# Swapping residues in a nanobody against a TIGR02450 family protein

The target was a small tryptophan-rich protein of the TIGR02450 family, from Synechococcales. The site spanned strands and neighbouring loops, where aromatic and aliphatic side chains lay among polar and charged ones.

Target sequence: MSWTVAKSWTSVLPQQGYRHFRLILQGGKGQSRWVELEAVLDSNVRLRINWNELKKQELWTSGWQQLPPDE

Starting nanobody (VHH) sequence: EVQLVESGGGLVQPGGSLRLSCAASGFTFSTFGAIGWVRRAPGKGEELVARYMLKSGKTYYADSVKGRFTISADISKNTAYLQMNSLRVEDTAVYYCARFWTVGRRGPQYLIWGQGTLVTVSS

Folding the sequences together gives this model.
């Protein structure tokens, strides 16, 4: 069973005020591979980032991580 | 405390229908939020099935369910729904309700999941 790029992401630090994103687009090859992420809570907030940045676990976690109210 | 409880799952034949419910307690479905339905089949990752933006009413559906599934919310009952029609064997999964919200536009970000409800489509 192979796993493709996750469609749900949580940033470790807020990005434009949001932490939960969905992958809406991707493109490029090799070192230029990129993704476009859209904030779940604001469709006007979209991020275009390099795939290598998305892979950095100090910046991004795959899946939508549960964030309790006292976060 | 904040809880989401899914219900409405079960065994159904292909072509059948089910309506899933997601009841929230400890919070209301206020503005600045979204409700999602996510499914996981055994041995597979999560798939976003549908998302409903509470303020705008805008919806998203995965291509695999477009035209067959409808997400809705009843704010007065603090409940979200997923109507599933024309069910197929490949729709078999545990379905989770996810709720995203913030207190205000700049407030803390929250996400909670329910415990899931099993949908089995089999003849």
């Amino acid at each position: 069973m192979s796993w493709t790029v996750a469609k749900s992401w949580t940033s470790v630090l807020p990005q434009q005020g949001y932490r939960h994103f969905r992958l809406i687009l991707q493109g490029g090859k090799g070192q230029s591979r990129w993704v476009e992420l859209e904030a779940v809570l604001d469709s006007n907030v979209r991020l275009r980032i390099n795939w290598n940045e998305l892979k950095k676990q100090e910046l991004w976690t795959s899946g939508w991580q549960q964030l309790p109210p006292d976060e | 405390e904040v809880q989401l409880v899914e219900s409405g799952g079960g065994l159904v034949q292909p072509g059948g229908s089910l309506r899933l419910s997601c009841a929230a307690s400890g919070f209301t479905f206020s503005t600045f939020g979204a409700i999602g339905w996510v499914r996981r089949a055994p041995g597979k990752g999560e798939e976003l099935v549908a998302r409903y933006m509470l303020k705008s009413g805008k919806t998203y559906y995965a291509d695999s369910v477009k035209g067959r599934f409808t997400i809705s919310a009843d704010i007065s009952k603090n409940t979200a729904y997923l109507q599933m029609n024309s069910l197929r064997v490949e729709d078999t999964a545990v379905y989770y309700c996810a709720r995203f919200w913030t207190v205000g536009r700049r407030g803390p970000q929250y996400l909670i999941w329910g415990q899931g409800t099993l949908v089995t489509v089999s003849s």

Numbering runs sequentially along each chain and follows no antibody scheme; CDR1, CDR2 and CDR3 are the binder's variable loops. All structures and binding effects here were computed, and only experiments could confirm them.

Each mutant was made from the best design so far, called the working design, and compared with it. At first this was the starting nanobody, which had no reliable placement on the target and so no assignable contacts.

1. W101M+Y110M replaced two aromatic CDR3 residues with flexible methionines. The pair was predicted to be harmless but no help, and was not kept. The binder's placement stayed uncertain, and nothing suggested that the design depended on these rings.

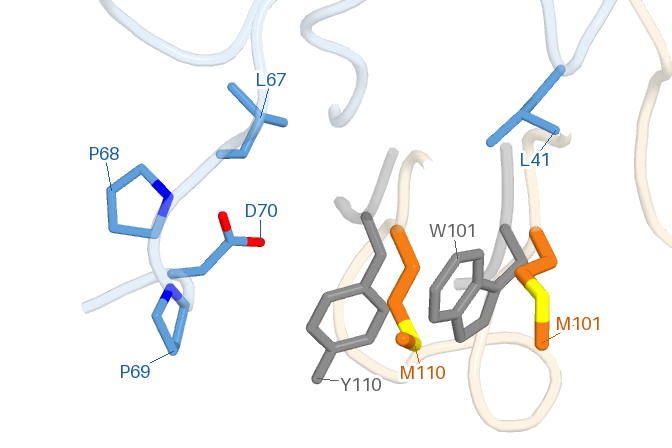
W101M+Y110M is shown with old side chains in gray, new ones in orange and target residues, including Leu41 and Leu67, in blue. Here and below, any dashes link polar atoms that lie close in one sampled model; the text counts only contacts that most of the models share.

2. Y110V+L111N exchanged a CDR3 tyrosine for a small branched residue and the adjacent leucine for a polar amide. The predicted effect was negative. No dependable pose emerged; losing nonpolar surface may have hurt, but either swap could have been responsible.

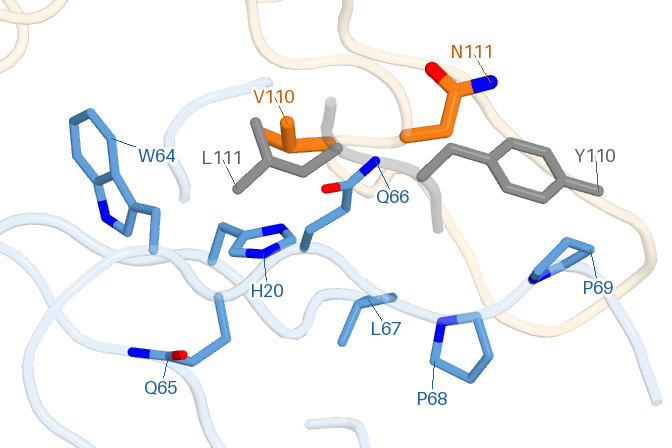
Y110V+L111N is shown with target His20 and the stretch from Trp64 to Pro69.

3. F27W+L111D enlarged a CDR1 ring and put a negative charge in place of the same CDR3 leucine. This mutant came out behind in the prediction. Aspartate is costly to bury without a partner, although with the binder still unplaced that explanation was only a guess.

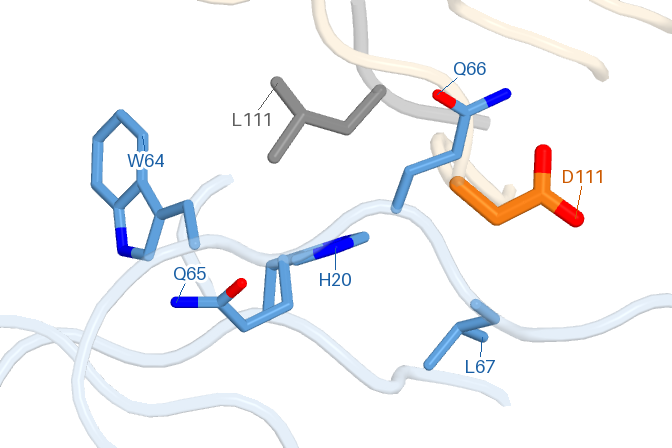
L111D appears beside target His20, Trp64 and Gln66.

4. G33P replaced a CDR1 glycine, the most flexible residue, with proline, the most constrained. Predicted affinity decreased. There were no trustworthy contacts to inspect, but proline may have excluded a backbone shape that the loop needed.

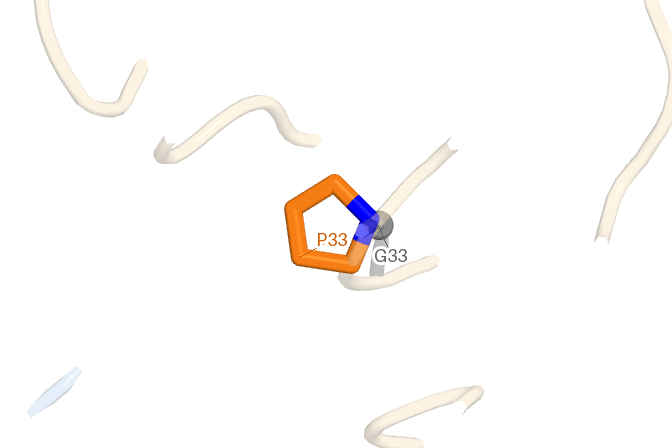
G33P is shown with the old binder laid onto the new pose and no target residue close enough to draw.

5. L111V shortened the CDR3 leucine by one carbon while keeping it nonpolar. The prediction was essentially unchanged, so leucine stayed. The pose remained unresolved, but the contrast with mutants 2 and 3 hinted that this position tolerated aliphatic residues better than polar ones.

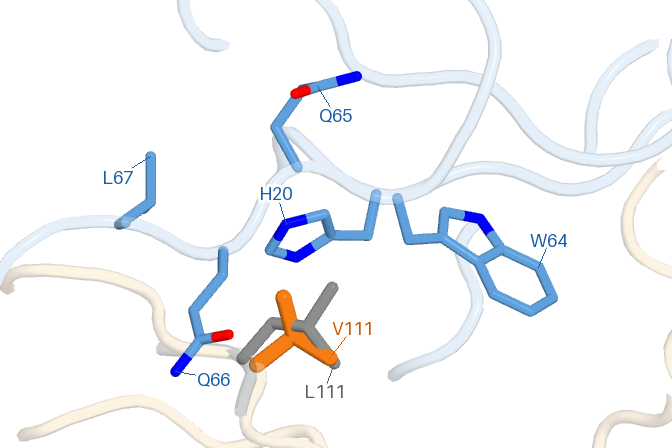
L111V is drawn with target His20 and Trp64 through Leu67.

6. R51P+F100M swapped a CDR2 arginine for proline and a CDR3 phenylalanine for methionine. The combination was predicted to be harmful. It removed a charge, a backbone hydrogen-bond donor and an aromatic ring at once, and no reliable model showed which loss mattered.

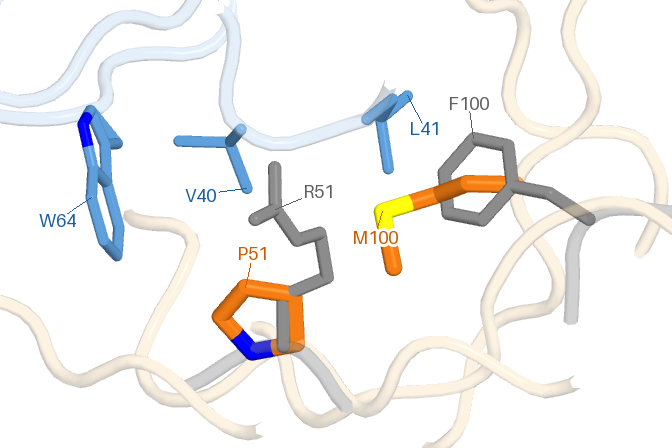
R51P+F100M appears near target Val40, Leu41 and Trp64, with the old binder laid onto the new pose.

7. F100S+L111K turned two hydrophobic CDR3 residues into a small polar serine and a positively charged lysine. The mutant scored below the working design. Its placement was uncertain too, but it had plausibly given up surface useful for nonpolar packing.

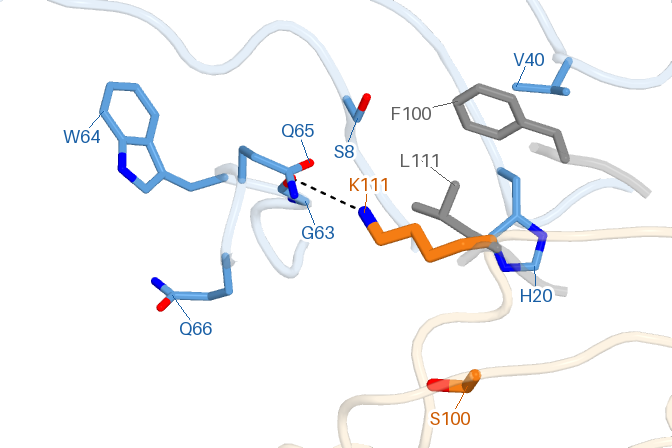
F100S+L111K is shown with target residues including His20, Val40 and Trp64.

8. K58Q+Y110F neutralized a CDR2 lysine and removed the hydroxyl from a CDR3 tyrosine. Predicted affinity held about level, and neither swap was retained. With no settled pose before or after, neither the charge nor the hydroxyl appeared decisive.

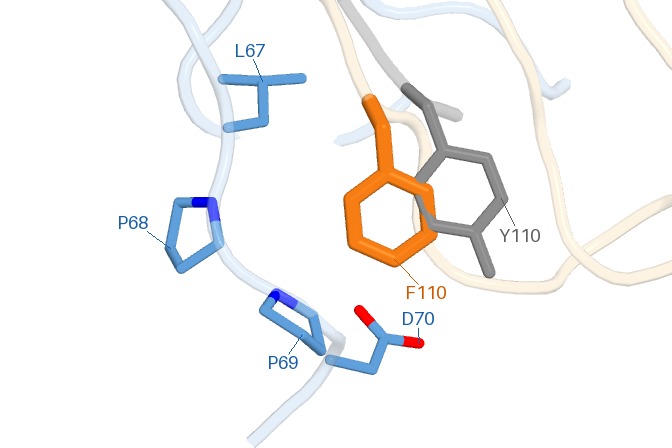
Y110F is drawn beside target Leu67, Pro68, Pro69 and Asp70.

9. F27W+L111N combined the larger CDR1 ring with an amide in place of the CDR3 leucine. The predicted effect was negative, again without interpretable contacts. This fitted a dislike of polar residues at binder position 111, although Trp27 could also have contributed.

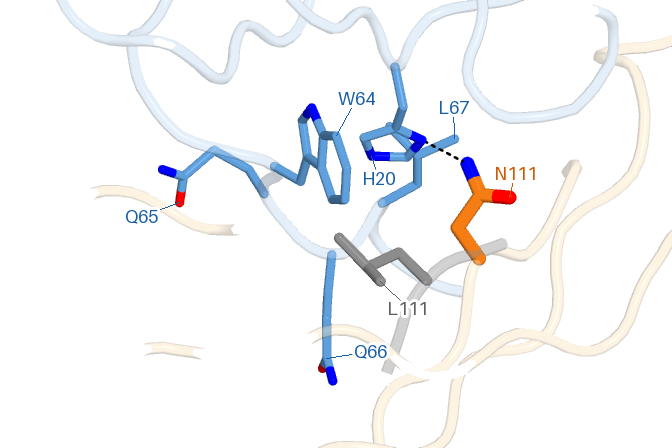
L111N appears with target His20, Trp64 and Gln66.

10. G33D+Q109H gave CDR1 an acidic side chain in place of glycine and changed a CDR3 glutamine to histidine. The mutant roughly tied with the working design and was set aside. It had no firm placement, but it suggested that the trouble in mutant 4 came from proline more than from losing glycine.

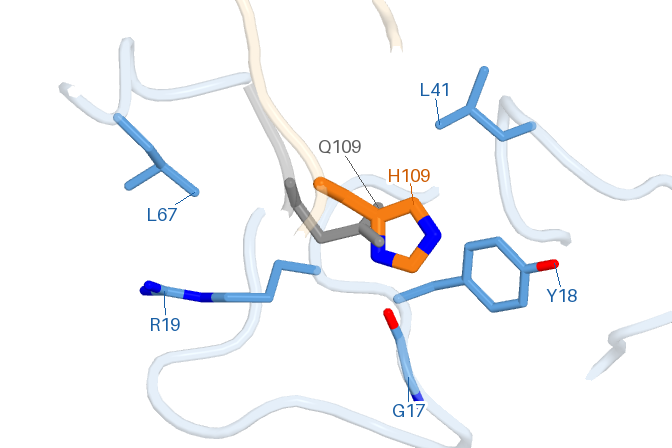
Q109H is shown near target Gly17, Tyr18, Arg19 and Leu41.

11. W101Y+Y110N put a smaller ring at CDR3 position 101 and a short amide at 110, where the old residues had no assignable partners. Predicted affinity increased, and this became the working design. The binder now had a credible pose, in which Asn110 lay against target Gln66 and Leu67 and hydrogen-bonded to the Leu67 backbone. Binder Tyr101 made no consistent target contact. The amide may have suited this loop better than methionine, valine or either aromatic residue had, though an indirect contribution from Tyr101 could not be excluded.

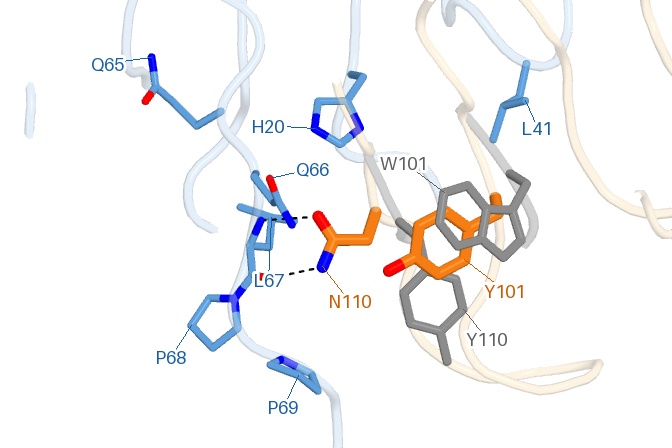
W101Y+Y110N is drawn with target residues including Leu41, Gln66 and Leu67.

12. A34F+L111T enlarged a CDR1 alanine that grazed target Leu41 and put threonine in place of the leucine resting on target His20 and Trp64. The mutant came out behind in the prediction and lost its defined pose. Phenylalanine may have crowded the interface, or the threonine hydroxyl may have been poorly suited to lying against two rings.

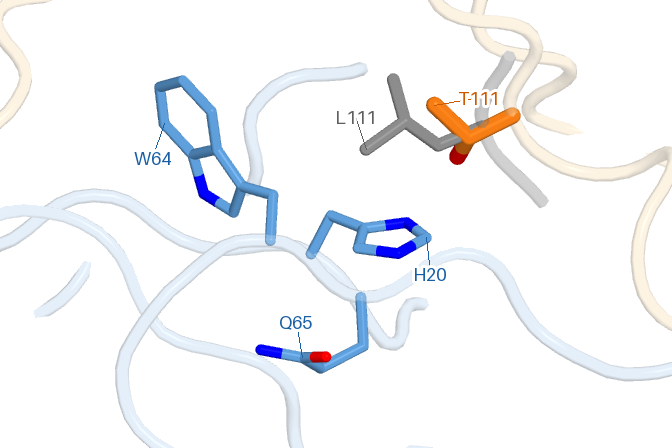
L111T is shown near target His20, Trp64 and Gln65, with the mutant laid onto the earlier design's pose.

13. Q109I+L111Y changed two CDR3 contacts. Binder Gln109 had hydrogen-bonded to the backbone of target Gly17 and Arg19 and leaned on Tyr18 and Leu41, while binder Leu111 had met target His20 and Trp64. Predicted affinity decreased, and the placement became unreliable. An isoleucine side chain cannot form those hydrogen bonds, and tyrosine may have been too bulky for the leucine's space.

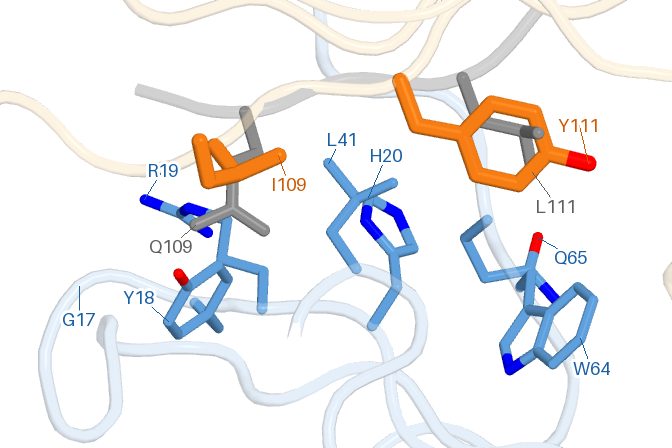
Q109I+L111Y appears with target Gly17 through His20, Leu41 and Trp64.

14. R51T+F100W shortened the CDR2 arginine that contacted target Val40 and hydrogen-bonded to its backbone. It also enlarged the CDR3 phenylalanine nestled among target His20, Val40, Leu41 and Trp64. The predicted effect was strongly negative, and no dependable pose survived. Threonine probably could not match arginine's reach, and tryptophan may have overfilled a space suited to one ring; their shares of the loss could not be separated.

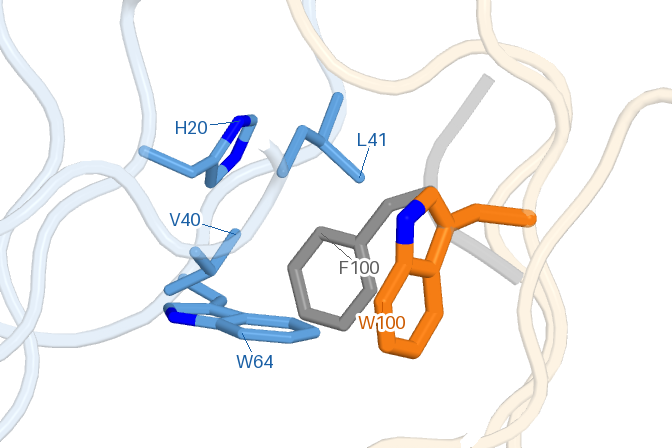
F100W is drawn among target His20, Val40, Leu41 and Trp64.

15. P108G+Q109D replaced a CDR3 proline lying against target Asp70 and the glutamine bonded to the backbone of target Gly17 and Arg19. The pair was predicted to be helpful and was carried forward. Binder Asp109 hydrogen-bonded to the backbone of target Arg19 and His20 and to the His20 side chain, while packing against Tyr18, His20 and Leu41. Binder Gly108 only brushed the target, but Leu111 gained contacts with target Gln65 and Gln66. A short carboxylate is a good hydrogen-bond acceptor, and glycine's flexibility may have helped position it, though neither swap was tried alone.

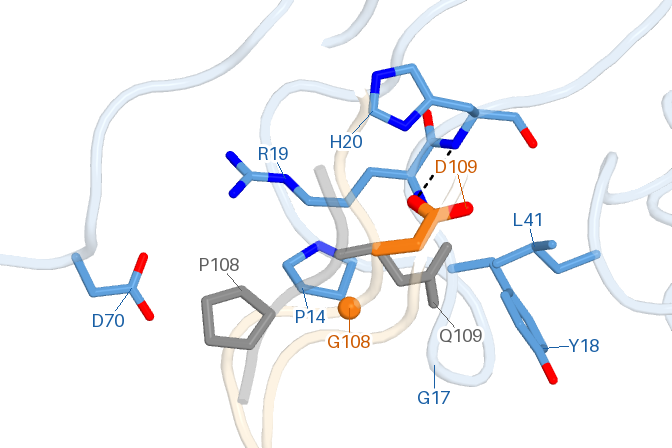
P108G+Q109D is shown with target residues including Tyr18, Arg19, His20 and Asp70.

16. R106L+I112L altered two CDR3 residues with only glancing contacts, Arg106 to target Pro14 and Asp70, and Ile112 to target Gln66. The swaps were predicted to be harmless but brought no gain and were dropped. Binder Leu106 skimmed Pro14 and Leu112 still grazed Gln66, while binder Tyr60 lost a hydrogen bond to target Arg22. Both swapped positions seemed peripheral.

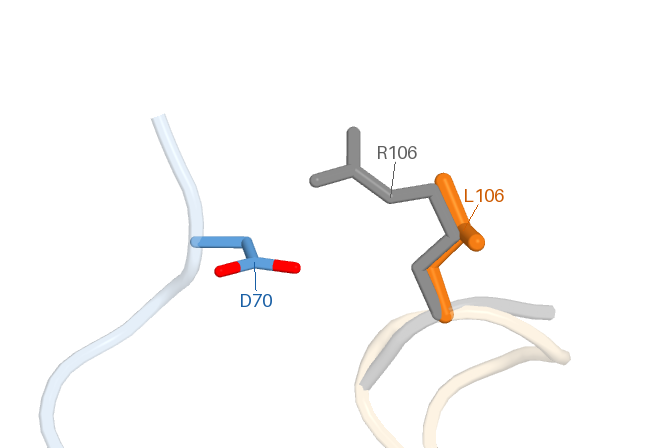
R106L appears beside target Asp70.

17. L111V shortened the CDR3 leucine, which by now touched target His20, Trp64, Gln65 and Gln66. This mutant came out ahead in the prediction and became the working design. Binder Val111 retained only His20 and Gln66 as partners, so added contact at this position did not explain the gain. Valine favors an extended backbone and may have fitted the remodelled loop better. The same swap had been neutral in mutant 5, so its predicted value depended on the surrounding sequence.

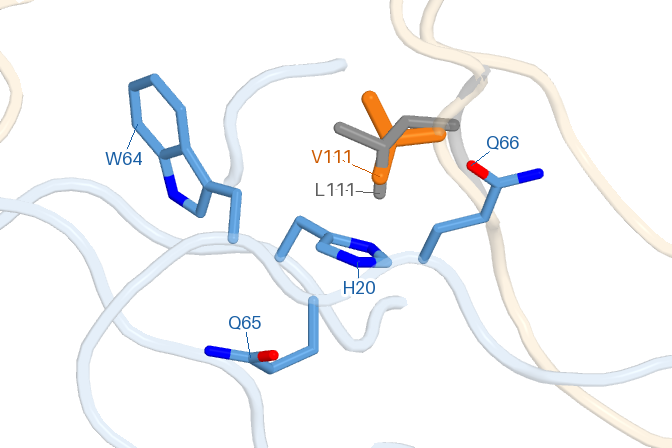
L111V is drawn with target His20, Trp64, Gln65 and Gln66.

18. R106S removed the CDR3 arginine, which in the updated working design lay against target Asp70 and formed a salt bridge with it. Predicted affinity stayed about the same, and arginine was retained. Binder Ser106 merely brushed target Pro14. The salt bridge was apparently worth little, as is common where water competes for both charges, and this agreed with mutant 16.

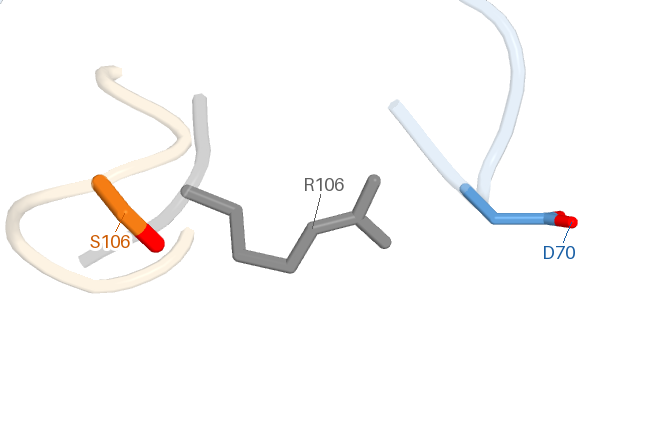
R106S is shown next to target Asp70.

19. F32S+G33D made CDR1 more polar, replacing a phenylalanine with no consistent target contact and a glycine that grazed target Leu41. The predicted effect was positive, and both swaps were kept. Binder Ser32 and Asp33 each touched Leu41 only lightly, and binder Glu46 lost a hydrogen bond to target Ser8, so the contacts did not account for the improvement. A change in loop shape or hydration was possible. G33D had appeared in the neutral mutant 10, but with another partner and background, which left the credit unresolved.

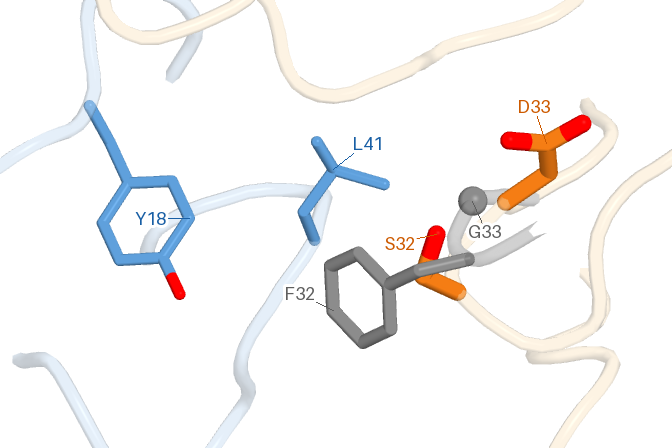
F32S+G33D appears near target Tyr18 and Leu41.

The best design overall was mutant 19, carrying F32S+G33D+W101Y+P108G+Q109D+Y110N+L111V. It scored far above the starting nanobody in the prediction, and its interface was modelled with moderate confidence.

Final sequence: EVQLVESGGGLVQPGGSLRLSCAASGFTFSTSDAIGWVRRAPGKGEELVARYMLKSGKTYYADSVKGRFTISADISKNTAYLQMNSLRVEDTAVYYCARFYTVGRRGGDNVIWGQGTLVTVSS

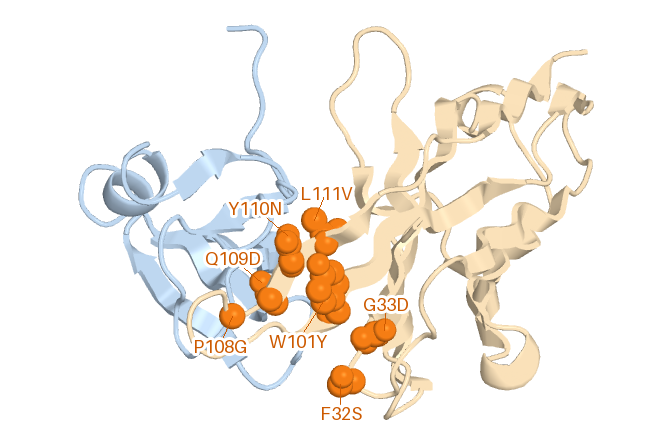
The whole final complex is shown with the target in pale blue, the binder in pale orange and side chains that differ from the start as orange spheres.

What this target wanted, according to the predictions, was well-fitted nonpolar cover for its His20, Val40, Leu41 and Trp64. Binder Phe100 touched all four, and Met53 added contact with Val40 and Leu41. The binder's framework took part as well: Val38, Leu48 and Trp113 gathered around target Trp64, with Trp113 also bonding to its backbone. At binder position 111 the predictions favored a compact aliphatic residue, with valine preferred once the neighbouring residues had changed.

Around that core, the predictions favored short polar side chains able to bond to the target's backbone: Asp109, following a flexible Gly108, for target Arg19 and His20, and Asn110 for target Leu67. In CDR2, the long, positive Arg51 lay on target Val40 and formed a salt bridge with Glu38, despite the like charge of target Arg22 nearby. Binder Tyr60 rested on that arginine, and Lys58 hydrogen-bonded to target Ser43. The polar CDR1 pair Ser32 and Asp33 was also favored, for unclear reasons, while binder positions 106 and 112 tolerated the swaps tried.

The predictions argued against proline at binder position 33. They also disfavored mutants that replaced Phe100 or Arg51, put polar, charged or aromatic residues at 111, made 109 hydrophobic, or added bulk at 27 or 34. Those latter warnings all came from paired swaps, so they applied more firmly to the combinations than to any one residue.